The target was an Hpt domain-containing protein from Enterobacterales, and the sequence used may represent a single domain of it. The site was a helical surface on which charged and polar side chains lay among small nonpolar patches.

Target sequence: MSDPSFFQRFYVALEAYLQQAETEVRNGNLSAACKIAHKMLGLCQLFGTAEQTALCEQAENSQSLPNLRMILGDLRKMLTDNKSDRQ

Starting binder, a 115-residue nanobody (VHH): QVQLVESGGGLVQAGGSLRLSCAASGFTSPISYMAWYRQAPGKEREWVAAIFVANGAAKYADSVKGRFTISRDNAKNTVYLQMNSLKPEDTAVYYCYVSSEDSYWGQGTQVTVSA

Backbone model:
Amino acid sequence: MSDPSFFQRFYVALEAYLQQAETEVRNGNLSAACKIAHKMLGLCQLFGTAEQTALCEQAENSQSLPNLRMILGDLRKMLTDNKSDRQ
Amino acid sequence: QVQLVESGGGLVQAGGSLRLSCAASGFTSPISYMAWYRQAPGKEREWVAAIFVANGAAKYADSVKGRFTISRDNAKNTVYLQMNSLKPEDTAVYYCYVSSEDSYWGQGTQVTVSA
């Protein structure tokens, strides 16, 4: 039987960082949001998919809040879709 | 009205090459990135490559690194996928994807790689 606790812990942590990054974007804090995206990148490099890692890398390097919001939105959609598949 | 028009699919021998195009039009909001996904029969759709508009960075799934190249023509809002050294396992419907104010998907173009 697979160990779902590693999978669940990764997604719980990624979700928490994503929520923090989304909050900083809403507050207009680009630098703070990019620092959180750096933490997300580290997590995805260890446990994430290549797609998640690519999005986190681009989020960390964003120079505009609108672009960062779009990337975080796609990360949110990926996490939401993965959760609904856990029936 | 947003339109994504894919072209360039077809039948090719293993080791061959194809170039896919996706022309994007009708966008009134900024595009964040453009990507290619593929879906083989009986499999889930999988990410292949993305190109990010702000800095031109290109990213690839491990299974295609070194063989596929994504590129973009800024003047035409067109994204390309150059596929070299094709393998039978690359056989799939390839979909263009655009991330903007929402998610936009093309209709798909069939790529078939015969042994």

All structures and outcomes described here were computed, and none was checked by experiment. Residues are numbered sequentially along each chain rather than by an antibody scheme.

In the starting model, the binder's CDR1 met target Leu55, Asn67, Met70 and Asp74, while CDR2 covered Ala54, Leu55, Glu57 and Gln58. CDR3 reached target Asp74 and Lys77, and the framework rested against Ala50, Glu51 and Ala54. Each variant was made from, and compared with, the best design so far, termed the incumbent.

## Variant 1: S32A and S99L

With S32A and S99L, the binder was expected to bind far less tightly. Binder Ser32 in CDR1 had hydrogen-bonded to target Asn67 and touched Met70, and binder Ser99 in CDR3 had hydrogen-bonded to target Asp74. Both swaps removed a hydroxyl, a plausible cost, but the variant could not be placed reliably and their effects were inseparable.

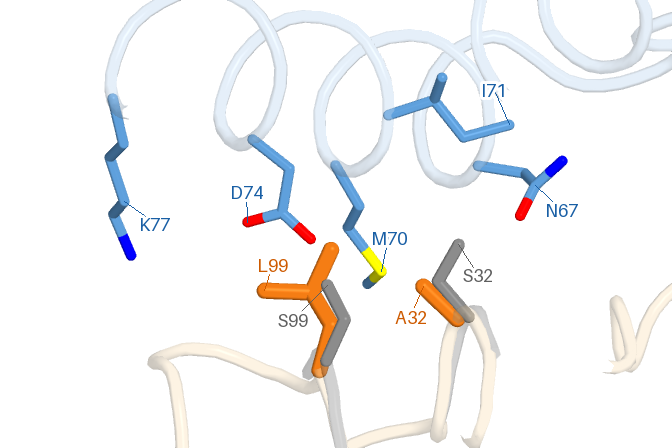
S32A and S99L overlaid on the incumbent's pose near target Asn67, Met70 and Asp74, with old side chains gray, new ones orange and target residues blue. These views use one predicted model apiece and draw its polar contacts as dashes; the text follows the consensus of the predictions, so the two can differ.

## Variant 2: Y97W

For the Y97W variant, the modelled interface was much worse. The hydroxyl of binder Tyr97 in CDR3 had bonded to target Asp74. Tryptophan is bulkier and carries its donor elsewhere, which may have spoiled that pairing, although no dependable pose emerged.

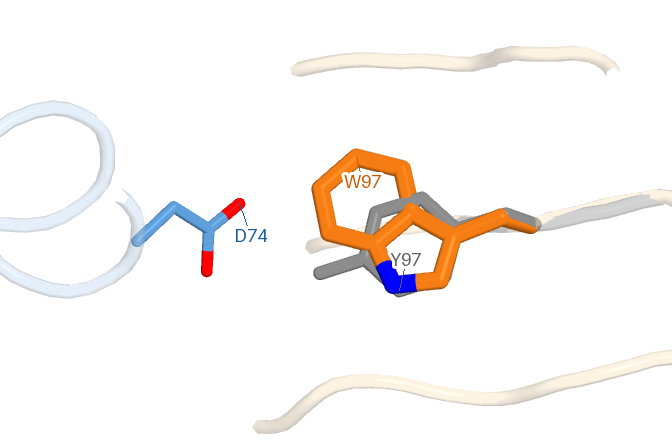
Y97W overlaid on the incumbent's pose beside target Asp74.

## Variant 3: K59Y

When K59Y was introduced, predicted affinity rose sharply. Binder Lys59 in CDR2 had lain against target Ala54 and formed a salt bridge with Glu57. Tyrosine kept the Ala54 contact, spread over Glu57 and Gln58, and hydrogen-bonded to both. A broad ring with a polar tip apparently suited this stretch of helix better than a flexible, charged chain. This variant became the incumbent.

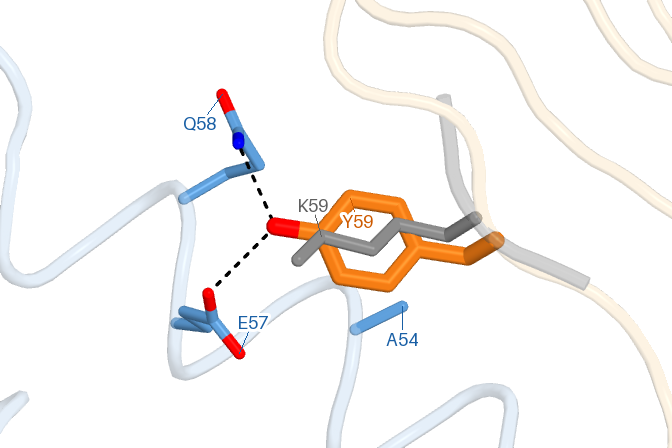
K59Y with target Ala54, Glu57 and Gln58.

## Variant 4: S32N and Y59Q

The computed outcome of S32N with Y59Q was a large loss of engagement. Glutamine lacks the ring that binder Tyr59 had laid over target Ala54, Glu57 and Gln58, and asparagine enlarged the side chain facing target Asn67 and Met70. The complex was too uncertain to show new contacts, and either swap could have been responsible.

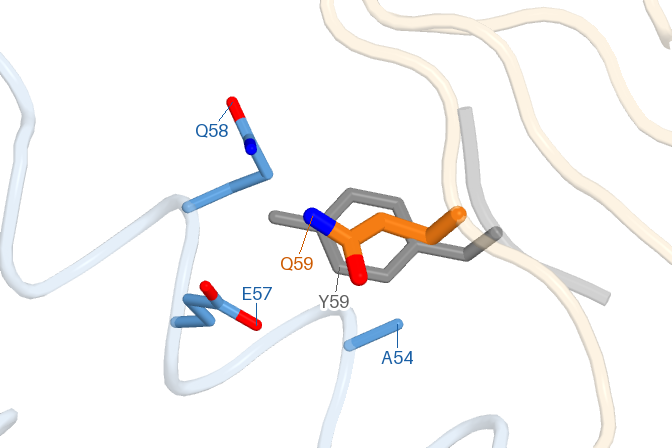
Y59Q with target Ala54, Glu57 and Gln58.

## Variant 5: N55D

Incorporating N55D was predicted to reduce affinity greatly. Binder Asn55 in CDR2 had hydrogen-bonded to target Gln58. Aspartate has a similar shape but gives up the amide donor and brings negative charge toward an already acidic surface. Either feature might explain the loss, though the binding mode was unresolved.

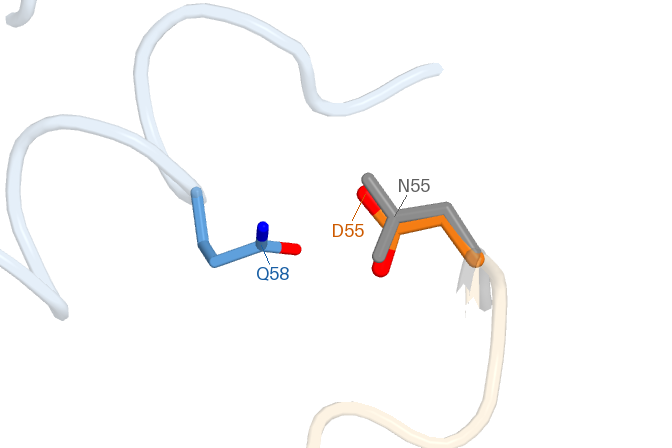
N55D overlaid on the incumbent's pose beside target Gln58.

## Variant 6: S32H and Y59L

With S32H and Y59L, much weaker binding was expected. The leucine side chain cannot make the hydrogen bonds that binder Tyr59 had made with target Glu57 and Gln58, and histidine put a ring where a small serine had met target Asn67 and Met70. No trustworthy pose was obtained, and neither swap could be blamed alone.

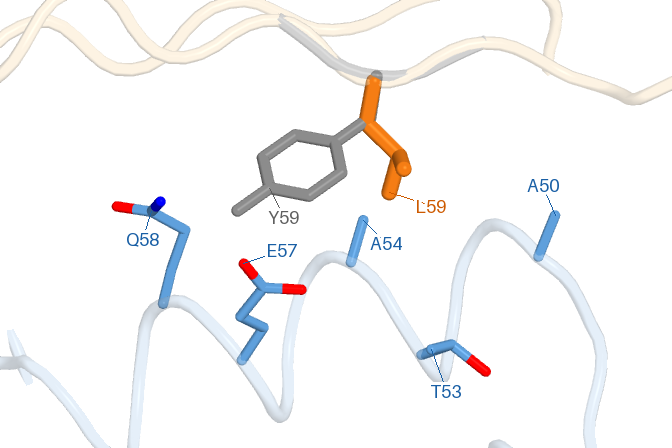
Y59L overlaid on the incumbent's pose near target Ala54, Glu57 and Gln58.

## Variant 7: Y33F

For the Y33F variant, the interface was predicted to bind worse. Phenylalanine in CDR1 still rested on target Leu55 and Asp74 but lacked the tyrosine's hydrogen bond to Asp74. Binder Ser32, Tyr97 and Ser103 also lost their bonds to target Asn67, Asp74 and Lys77, respectively, while binder Ser32 gained one to Asp74 and Ser99 one to Lys77. The hydroxyl therefore seemed to help organize the surrounding polar network.

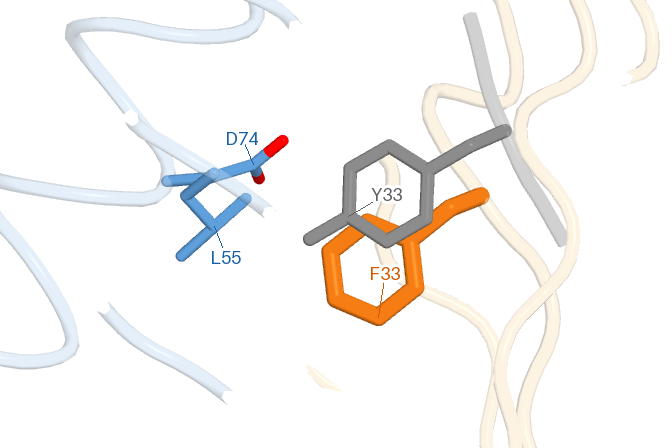
Y33F with target Leu55 and Asp74.

## Variant 8: Y33R and Y59H

When Y33R and Y59H were introduced together, computed affinity rose. Binder Arg33 kept the contact with target Leu55 and formed salt bridges with Glu51 and Asp74. Binder His59 still touched target Ala54 and bonded to Gln58 but no longer engaged Glu57, and binder Ser32 lost its bond to target Asn67.

A long, positive side chain spanning the target's carboxylates was the likelier source of the gain, although neither swap was tested alone. Both were carried into the new incumbent.

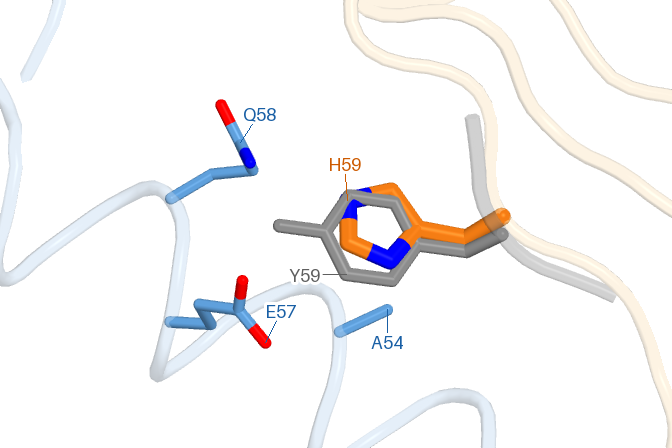
Y59H with target Ala54, Glu57 and Gln58.

## Variant 9: F52L

The predicted outcome of F52L for target engagement was a large loss. Binder Phe52 in CDR2 had lain against target Leu55 and Gln58. Leucine is also hydrophobic but is smaller and lacks a flat face, suggesting that shape mattered here. The variant had no well-defined placement against which to check this.

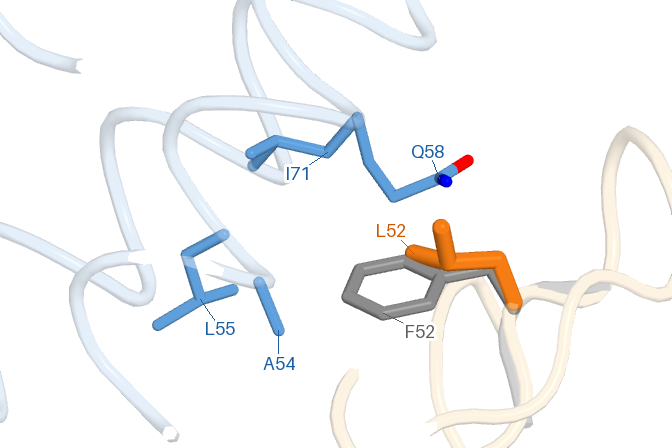
F52L overlaid on the incumbent's pose near target Ala54, Leu55, Gln58 and Ile71.

## Variant 10: R33H and S100H

Incorporating R33H and S100H greatly reduced modelled affinity. Binder His33 touched and hydrogen-bonded to target Asp74 but lacked arginine's salt bridges and its Leu55 contact. In CDR3, binder Ser100 had only grazed target Met70, whereas His100 made a backbone hydrogen bond with target Lys77.

The binder also shifted, bringing its Trp47 onto target Ala54, while its Tyr97 lost the bond to target Asp74 and its Glu101 lost a salt bridge with target Arg69. The shorter, mostly neutral His33 may have anchored the pose poorly, but His100 could also have moved it.

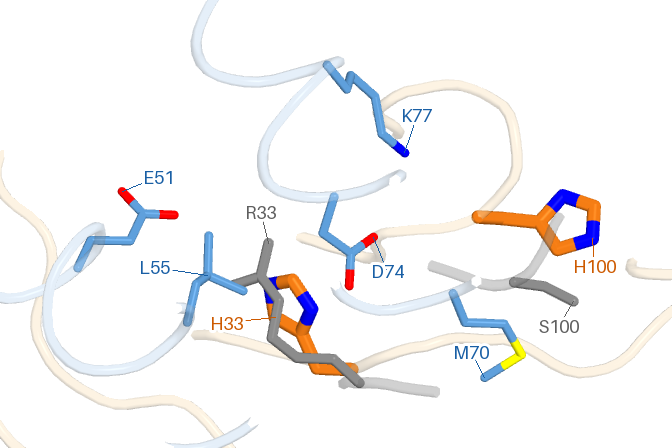
R33H and S100H with target Glu51, Leu55, Met70, Asp74 and Lys77.

## Variant 11: S32Y and S100P

With S32Y and S100P, the binder was expected to hold the target far more weakly. Both binder serines had bordered target Met70, Ser100 only marginally. Tyrosine may have crowded that area and proline may have distorted CDR3, but the model was too uncertain to support either explanation.

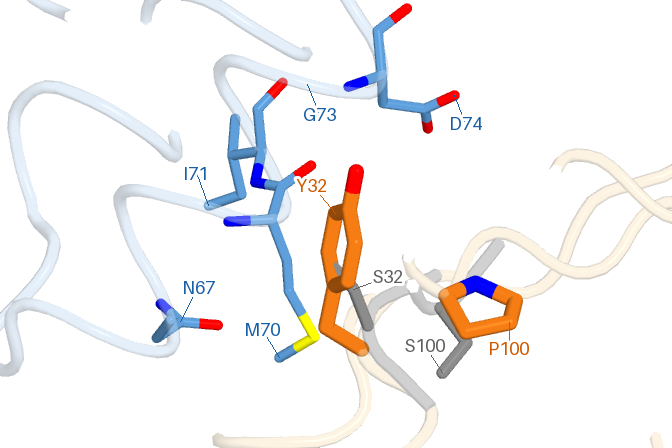
S32Y and S100P overlaid on the incumbent's pose near target Asn67, Met70 and Asp74.

## Variant 12: H59Y and S103Q

For the variant with H59Y and S103Q, the modelled interface bound better. The restored binder Tyr59 again covered target Ala54, Glu57 and Gln58, hydrogen-bonding to Glu57 and Gln58. Binder Gln103 in CDR3 leaned on target Lys77, as serine had in the incumbent. Elsewhere, binder Phe52, Ser99 and Glu101 gained packing against target Ala54, Asp74 and Met70, respectively.

The contacts pointed toward tyrosine, but a contribution from glutamine could not be excluded. The pair was retained as the new incumbent.

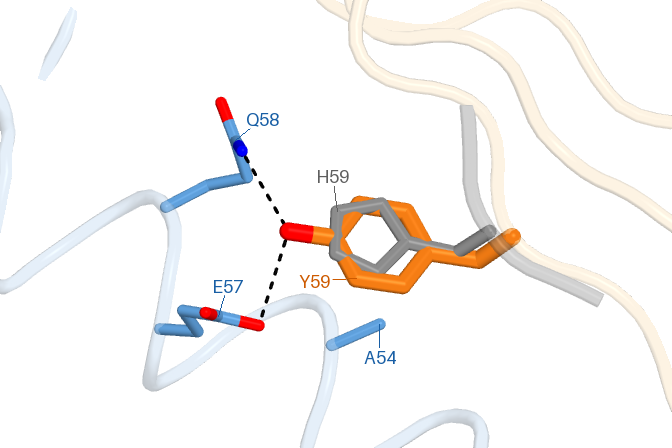
H59Y with target Ala54, Glu57 and Gln58.

## Variant 13: Y59R

When Y59R was put into the binder, predicted affinity fell steeply. Arginine touched target Ala54 and formed a salt bridge with Glu57, much as the original lysine had, but did not engage Gln58. The packing of binder Ser99 on target Asp74 and of binder Glu101 on target Met70 also disappeared. Charge pairing again seemed a poor substitute for tyrosine's wider coverage.

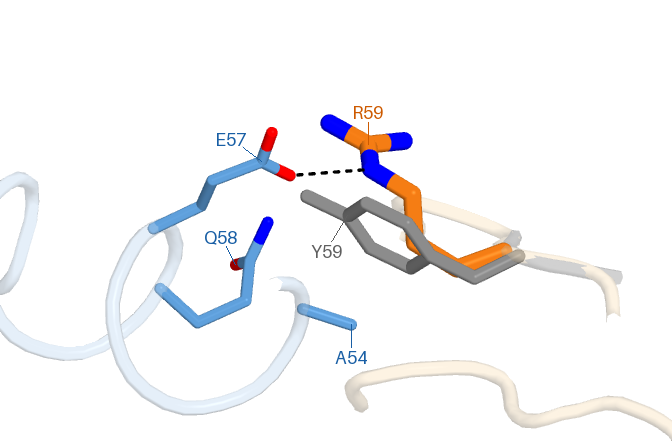
Y59R with target Ala54, Glu57 and Gln58.

## Variant 14: R33Y and S99Y

The computed result of R33Y with S99Y was a severe loss of engagement. Reverting binder Arg33 removed the charge that had paired with target Glu51 and Asp74, while a large ring replaced binder Ser99 against Asp74. No reliable pose was found. Because earlier incumbents had accommodated Tyr33, crowding at position 99 may have contributed.

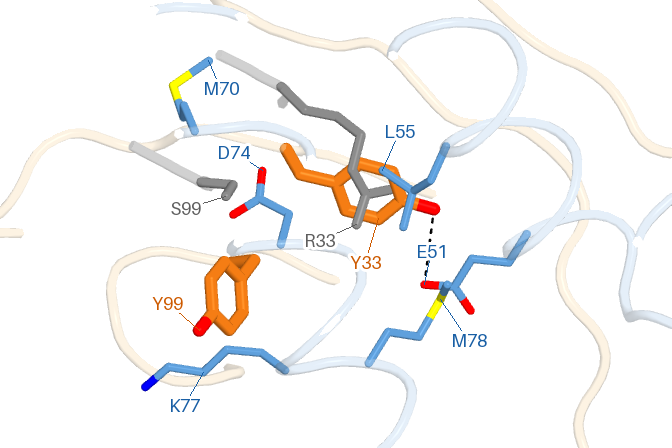
R33Y and S99Y with target Glu51, Leu55, Met70, Asp74, Lys77 and Met78.

## Variant 15: R33F and Y97I

Incorporating R33F and Y97I was predicted to cut affinity sharply. Binder Arg33 and Tyr97 had both been polar partners of target Asp74, with arginine also serving Glu51. Nonpolar replacements could have left those carboxylates unsatisfied, although the variant's position on the target remained uncertain.

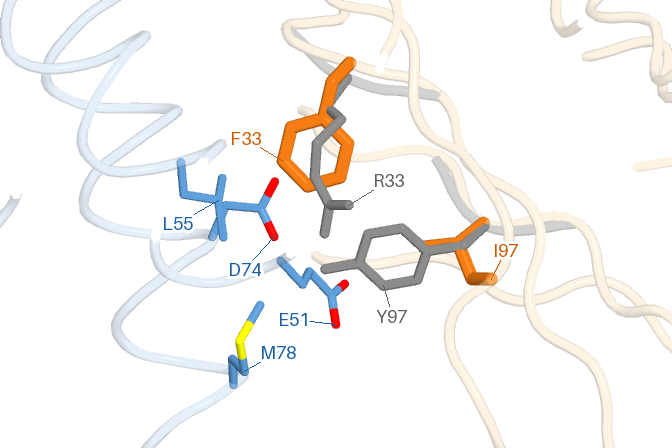
R33F and Y97I overlaid on the incumbent's pose near target Glu51, Leu55, Asp74 and Met78.

## Variant 16: S32I

With S32I, the binder was expected to bind much less tightly. Isoleucine touched target Met70, as serine had, so the local contact did not explain the result. Binder Gln103 gained a hydrogen bond to target Asp74, but binder Phe52 and Ser99 lost their packing on target Ala54 and Asp74, and binder Glu101 lost its salt bridge with target Arg69. The branched side chain may have altered how the loops were seated.

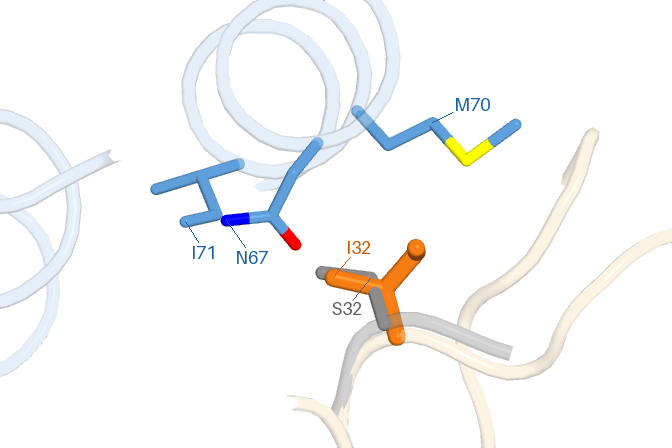
S32I with target Asn67, Met70 and Ile71.

## Final design and preferences of the site

Variant 12 was the best design overall. It differed from the start by Y33R, K59Y and S103Q and was predicted to bind far better, through a confidently modelled interface.

Final sequence: QVQLVESGGGLVQAGGSLRLSCAASGFTSPISRMAWYRQAPGKEREWVAAIFVANGAAYYADSVKGRFTISRDNAKNTVYLQMNSLKPEDTAVYYCYVSSEDQYWGQGTQVTVSA

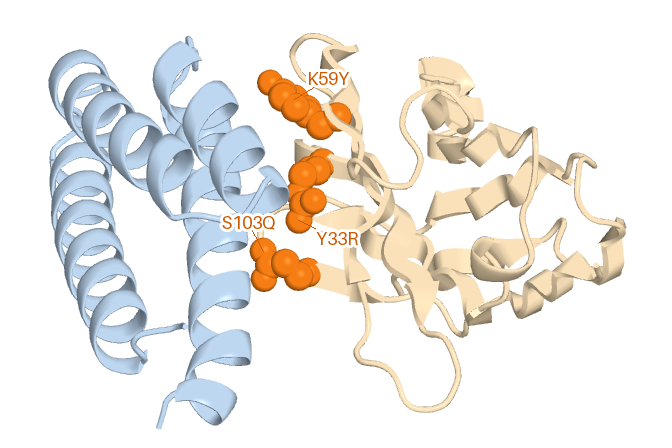
The final complex, with the target pale blue, the binder pale orange and side chains that differ from the start shown as orange spheres.

The predictions favored a long, positive side chain at binder position 33, where arginine spanned target Glu51 and Asp74, with binder Tyr97 and Ser99 supplying further hydrogen bonds to Asp74. In CDR2 they favored tyrosine at 59 over target Ala54, Glu57 and Gln58, an aromatic ring at 52 against Leu55, and a neutral amide at 55 facing Gln58. Serine remained the preferred residue at binder position 32, although only isoleucine was tested there alone.

The remaining contacts came from binder Tyr37 and Trp47 around target Glu51, binder Glu101 at target Arg69 and Met70, and binder Gln103 at target Lys77. Their individual importance was not established.

The predictions argued against lysine or arginine at 59, aspartate at 55, leucine at 52, tryptophan at 97, isoleucine at 32 and phenylalanine at 33. More broadly, they disfavored replacing the polar partners of target Asp74 with nonpolar side chains.